# Tuning a minibinder against a Burkholderiaceae host attachment protein

The target is a host attachment protein from Burkholderiaceae, or possibly one domain of it. The site is a patch of strands, loops and helices where hydrophobic and charged side chains sit close together.

Target sequence: MTTISWVVVADGNRARIFETNGLKLDLREIEGFTDPQARTRDPSLRNGEPGQNAMPAQNSPDDTARDQFARMLVDYLDKGRLQQRFTRLRLAIEPRFLGLVRRHMTEETRKLVFDEISGDISKMAPKDIQRHLEQHG

Starting minibinder, 71 residues: MSLIERLILAALRKIAKMEWDQTDENFAEKAFWNAKYAIRNNELDGEITEEELKEIVKERAKEFREWLARQ

A model of the two together, with the target as the first chain:
Amino acid sequence: MTTISWVVVADGNRARIFETNGLKLDLREIEGFTDPQARTRDPSLRNGEPGQNAMPAQNSPDDTARDQFARMLVDYLDKGRLQQRFTRLRLAIEPRFLGLVRRHMTEETRKLVFDEISGDISKMAPKDIQRHLEQHG
Amino acid sequence: MSLIERLILAALRKIAKMEWDQTDENFAEKAFWNAKYAIRNNELDGEITEEELKEIVKERAKEFREWLARQ
Repeated sequence: MTTISWVVVADGNRARIFETNGLKLDLREIEGFTDPQARTRDPSLRNGEPGQNAMPAQNSPDDTARDQFARMLVDYLDKGRLQQRFTRLRLAIEPRFLGLVRRHMTEETRKLVFDEISGDISKMAPKDIQRHLEQHG
Repeated sequence: MSLIERLILAALRKIAKMEWDQTDENFAEKAFWNAKYAIRNNELDGEITEEELKEIVKERAKEFREWLARQ
């Protein structure tokens, strides 16, 4: 029986999902997401947060957007799991963003993660990602 | 230790270090897939069947978790 695996390559700005026929090296990109971080920081925000000059960015709009991006990514993965589009997951996610992703994952989806891949591969072209995964043990 | 055995051990260590809540069965299953991928990447998949690998990993995962519990 052929096993369908998804490889999630992501950081806080973008995510790409590749499908492979189990252990084959024929990654096929099936989905791409870009974090809608189009909002520029505005020091004169009027929506209830006055006096934002020189404030630390601990609860900045970028942090909120990144968390929403993680939630959207996890919702996509949960839907794919429920639709039986994959049975195993490999995550190649930038560590800080991975923490956000873990927070949103259900136990049922977490069970399918069989590998975490280190390295900054989120910016690589698909061929370079495939080559990196072939070399990563 | 054979290369396949080293790859199985590496898989067990990888899964044990991951920060995920894992039952004994999930641990063995994840280690099986990790090892299977590594074996394929080393072009050793012709030296072991999937069923043989599954059984070996199941046994090694049990031993590995028992060893961890004693540390």

All structures here are predicted, and the binding outcomes are computed from them, not measured.

The binder approaches with its first two helices and the loop between them, covering target residues V113 to E116 and reaching toward target L23. Each mutant carries one change to the binder and is compared with the reference, meaning the best design so far.

## 1. R40S

Binder R40, in helix 2, lies against target L23 and K24. Modelled in complex, R40S appears to be a stronger binder, and it becomes the reference. Serine keeps the L23 contact and makes a backbone hydrogen bond to K24. The gain probably comes from removing a positive charge next to that lysine.

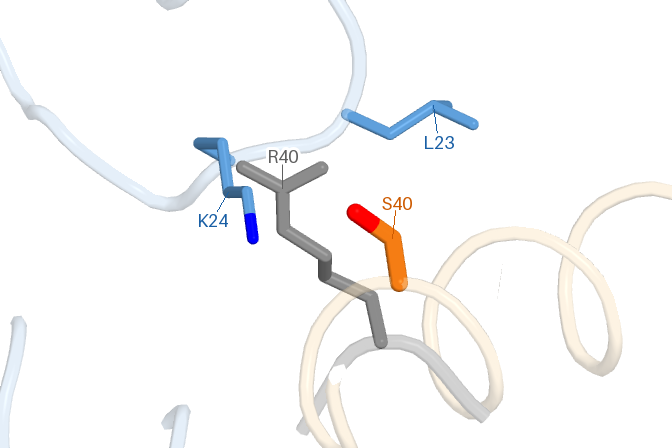
R40S beside target L23 and K24, with the old side chain gray, the new one orange and target residues blue. These views use one predicted model apiece and draw its polar contacts as dashes; the text goes by what most predictions agree on, which may be fewer bonds.

## 2. M18Q

Binder M18, in helix 1, rests on target V113, D115 and E116. In predicted binding, M18Q falls far short of the reference. The model finds no convincing placement for the mutant. Glutamine is similar in length, but its polar amide probably cannot reproduce methionine's fit.

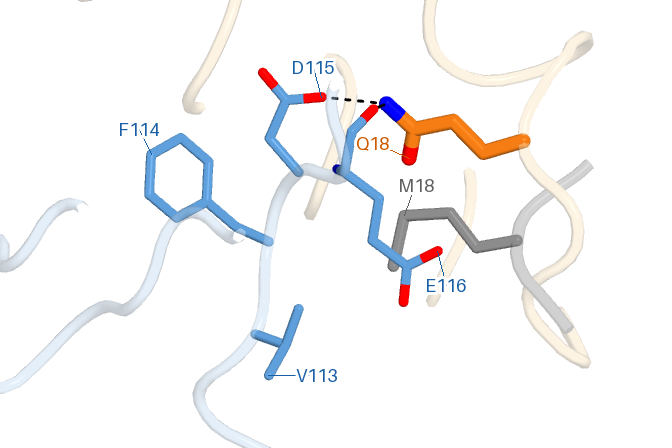
M18Q with target V113, F114, D115 and E116.

## 3. M18D

Here aspartate replaces the same methionine over target V113, D115 and E116. The computed effect is a large decrease in binding, with no reliable bound arrangement. A short carboxylate likely gives up packing while bringing negative charge toward the target's acidic pair.

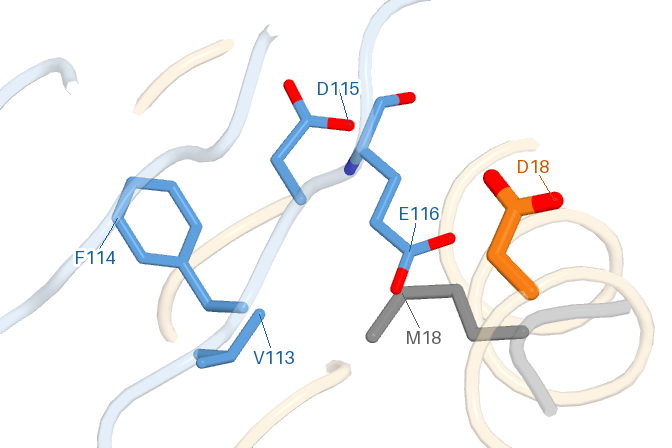
M18D laid onto the reference pose, with target V113 to E116.

## 4. N34V

Binder N34, in helix 2, hydrogen-bonds to target D115 and the backbone of F114. In silico, the affinity of N34V drops steeply relative to the reference. Its position on the target becomes uncertain. Valine's side chain cannot hydrogen-bond, so it may leave a target backbone group covered but unpaired.

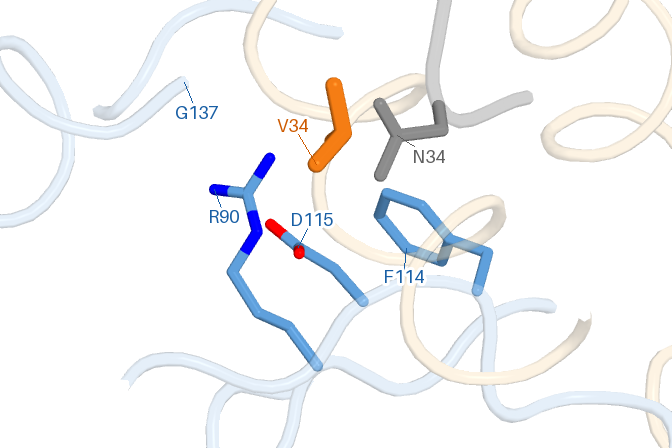
N34V laid onto the reference pose, with target R90, F114, D115 and G137.

## 5. E43A

Binder E43, in the loop after helix 2, only grazes target K24. According to the prediction, E43A makes the binder much worse at holding the target. No dependable complex emerges. Such a faint contact doesn't explain the loss, though longer-range attraction or loop stability might contribute.

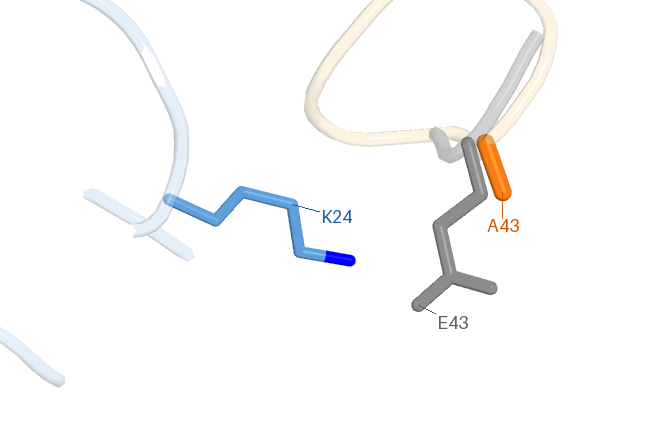
E43A near target K24.

## 6. M18S

This change puts serine where binder M18 covers target V113, D115 and E116. As modelled, M18S looks like a far weaker binder. It has no trustworthy docking geometry, and serine is presumably too small and polar to stand in for methionine.

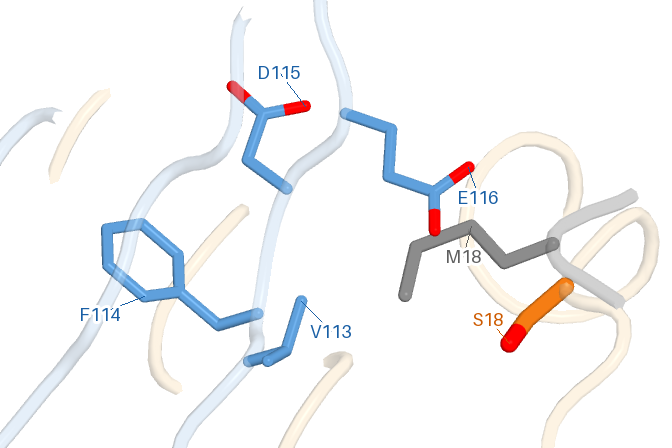
M18S laid onto the reference pose, with target V113 to E116.

## 7. K14H

Binder K14, in helix 1, forms a salt bridge with target D115 and a hydrogen bond to the E116 backbone. K14H trails the reference by a wide margin in predicted binding, and the model cannot place it with confidence. Histidine is shorter and mostly neutral, so the ion pair is probably lost.

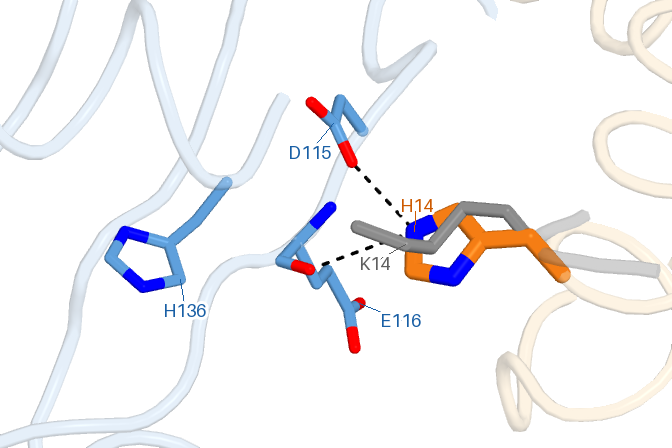
K14H with target D115, E116 and H136.

## 8. W33K

Binder W33, in helix 2, spreads across target T3, L23, R88 and F114. For W33K, computed binding decreases sharply. The bound arrangement is unresolved. Lysine likely fails to replace the broad ring surface, and its charge may be repelled by R88.

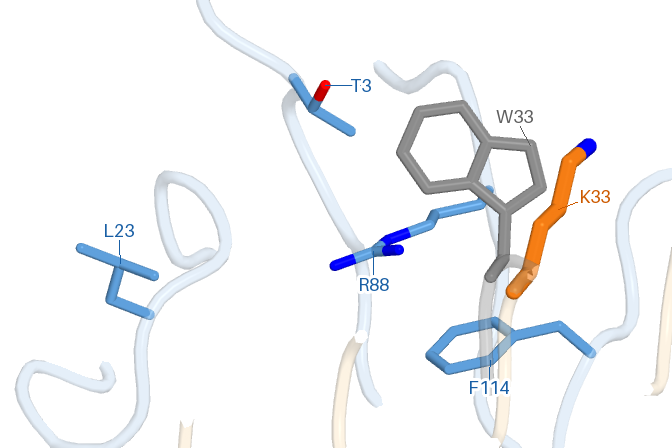
W33K with target T3, L23, R88 and F114.

## 9. K36E

Binder K36, a turn further along helix 2, leans on target L23. In silico, the affinity of K36E improves greatly, so the reference now carries R40S and K36E.

The glutamate forms a salt bridge with target R88, while binder E29 loses its own bridge to that arginine. Binder W33 trades target T3 for L112, and binder N26 gains a hydrogen bond to the target's K111 backbone. Binder K14 settles against target D115 but lets go of the E116 backbone. Better charge matching near R88 is the likely driver, although these shifts may contribute.

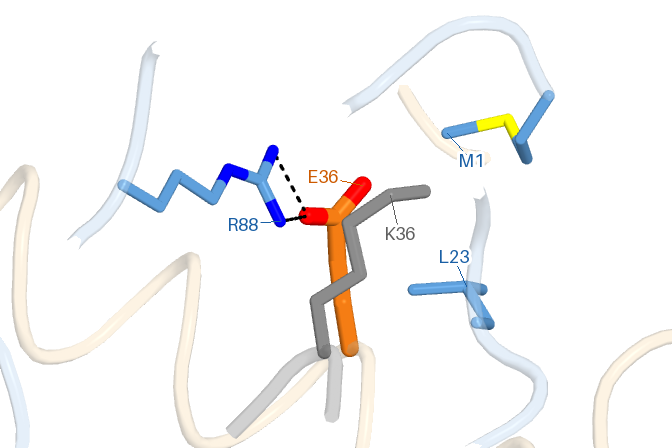
K36E with target M1, L23 and R88.

## 10. K30V

Binder K30, in helix 2, lies along target K111, V113 and F114 and hydrogen-bonds to the backbones of R110 and V113. The prediction has K30V holding the target much less well. No clear binding mode remains, probably because valine has neither the reach nor the amine for those bonds.

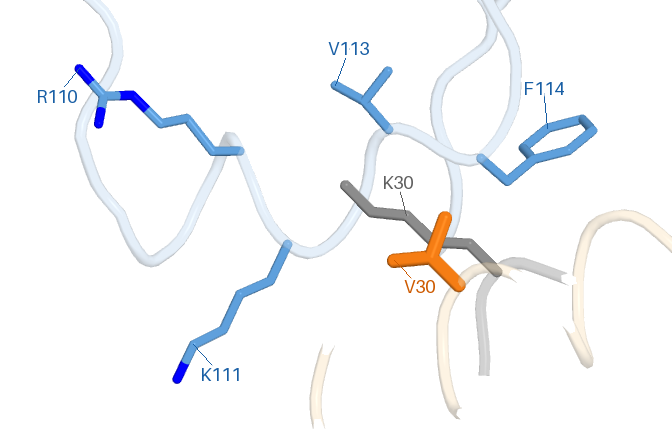
K30V with target R110, K111, V113 and F114.

## 11. W20Q

Binder W20, in the loop between helices 1 and 2, nestles among target L91, R102, M105, R110, V113 and E116, and hydrogen-bonds to E116. The modelled W20Q mutant seems a much weaker binder and lacks a credible placement. Glutamine can donate a hydrogen bond, but presumably cannot fill the space the indole occupies.

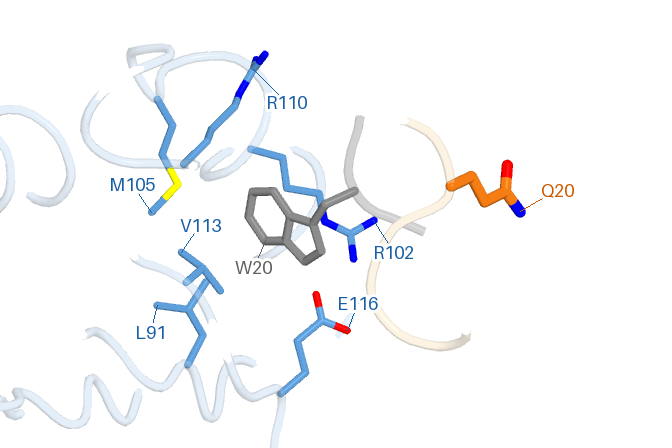
W20Q laid onto the reference pose, with target L91, R102, M105, R110, V113 and E116.

## 12. K14Y

In the current reference, binder K14 both presses against target D115 and pairs with its charge. K14Y is predicted to underperform the reference badly, and its complex is poorly defined. As with histidine, a ring seems a poor substitute for a flexible, positive side chain.

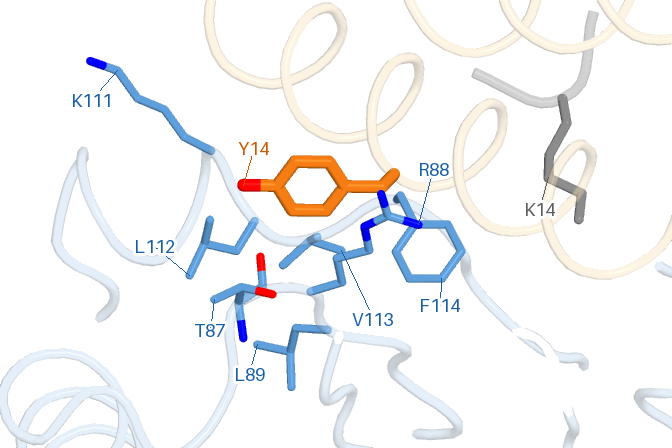
K14Y laid onto the reference pose, with target T87 to L89 and K111 to F114.

## 13. M18F

Binder M18 now contacts the whole target stretch from V113 to E116. The computed result for M18F is a large loss of binding. Phenylalanine touches the same residues, but binder I15 loses target F114 and binder Y37 loses target R88. The rigid ring may shift how the binder sits, which suggests that shape matters here as well as hydrophobicity.

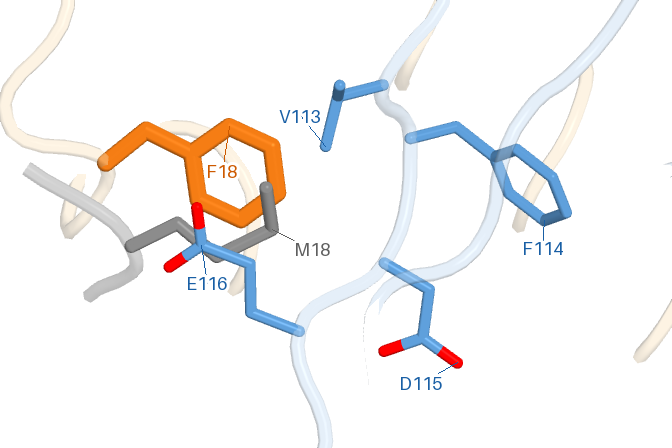
M18F with target V113, F114, D115 and E116.

## 14. E19G

Binder loop residue E19 pairs with target R102 in the starting design, but has no consistent partner in the reference. In silico, affinity rises with E19G, which joins R40S and K36E in the reference. Glycine merely brushes R102, so direct contacts don't account for the gain. Extra backbone freedom may help the neighbouring binder residues M18 and W20 settle.

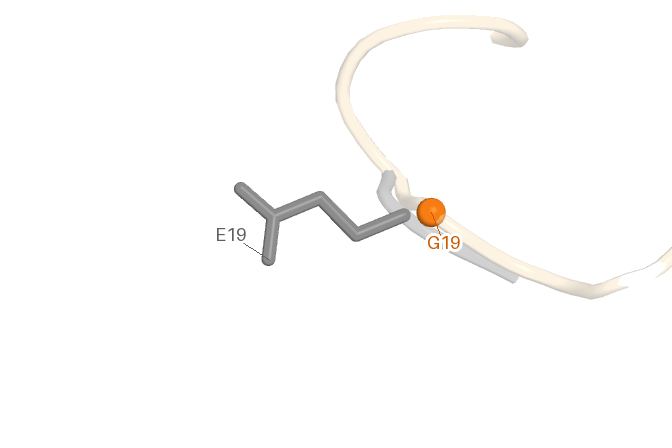
E19G, with no target residue close enough to be drawn.

## 15. K30M

Methionine replaces binder K30, which bonds to the target backbone at R110 and V113 and contacts K111 and F114. According to the prediction, K30M leaves the binder far less able to hold the target. The model gives no reliable complex. Methionine offers much of lysine's length, so this result and K30V together point to the amine as the missing piece.

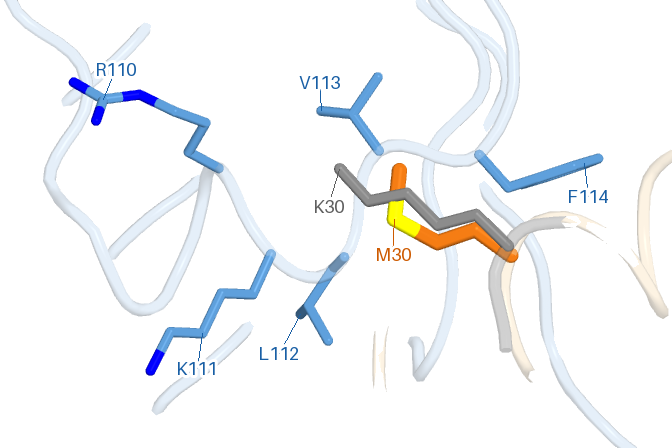
K30M with target R110 to F114.

## 16. E36L

In the reference, binder E36 touches target L23 and forms a salt bridge with R88. Modelled with the target, E36L appears to bind far more weakly, and where it sits is unclear. Leucine could in principle pack against L23, but like the original lysine it lacks the negative charge that R88 seems to favor.

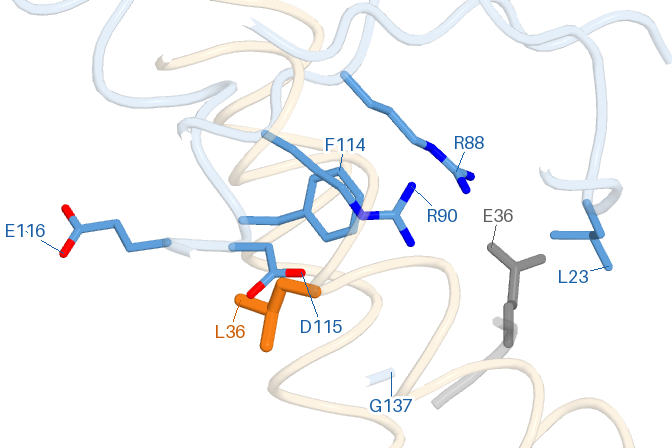
E36L laid onto the reference pose, with target residues including L23, R88, R90 and F114.

## 17. N26E

Binder N26, early in helix 2, rests against target K111 and hydrogen-bonds to its backbone. N26E ranks below the reference in predicted binding. Glutamate stays against K111 and forms a salt bridge with it, but the backbone bond disappears and binder W20 loses target L91. The new ion pair probably doesn't repay those losses.

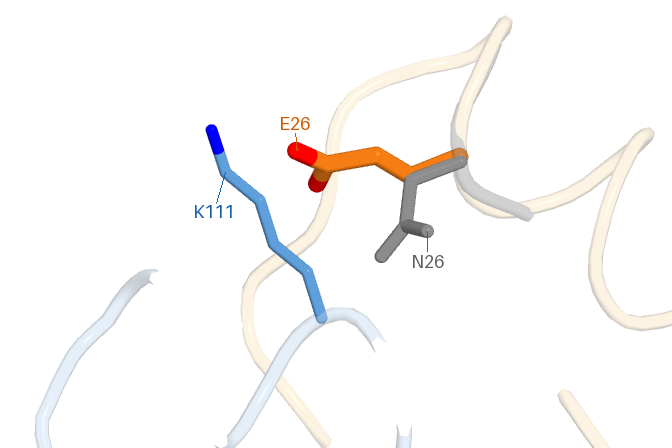
N26E beside target K111.

## The final design and what this target wants

The best design overall combines R40S, K36E and E19G. It is predicted to bind far better than the start, with a confidently modelled interface.

Final sequence: MSLIERLILAALRKIAKMGWDQTDENFAEKAFWNAEYAISNNELDGEITEEELKEIVKERAKEFREWLARQ

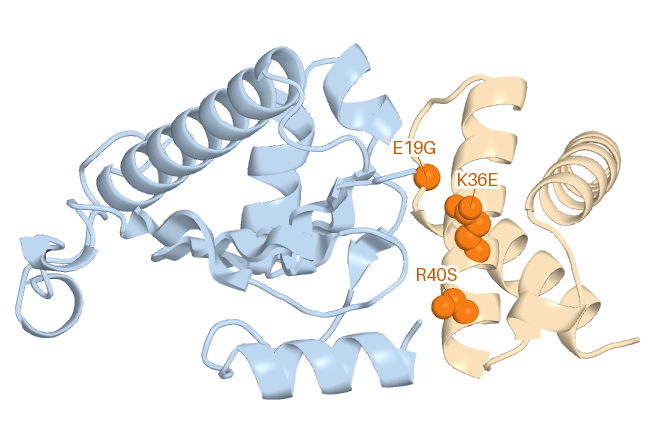
The final complex, with the target pale blue, the binder pale orange and the changes E19G, K36E and R40S as orange spheres.

The predictions favor close packing around target V113 to E116. That means large aromatics at binder positions 20 and 33, and a flexible methionine at 18, where polar, short and aromatic replacements all fare much worse. They also favor side chains that hydrogen-bond to the target's backbone, namely binder K30, N34 and N26. Avoid trading those bonds for hydrophobic contact at 30 or 34, or for a salt bridge at 26.

The preferred charge is local. The models favor lysine at binder position 14 opposite target D115, glutamate at 36 opposite target R88, and a small neutral serine over arginine at 40, beside target K24. In the binder's loops, they prefer glycine to glutamate at 19 and glutamate to alanine at 43, so don't assume a residue is dispensable just because it makes little contact with the target.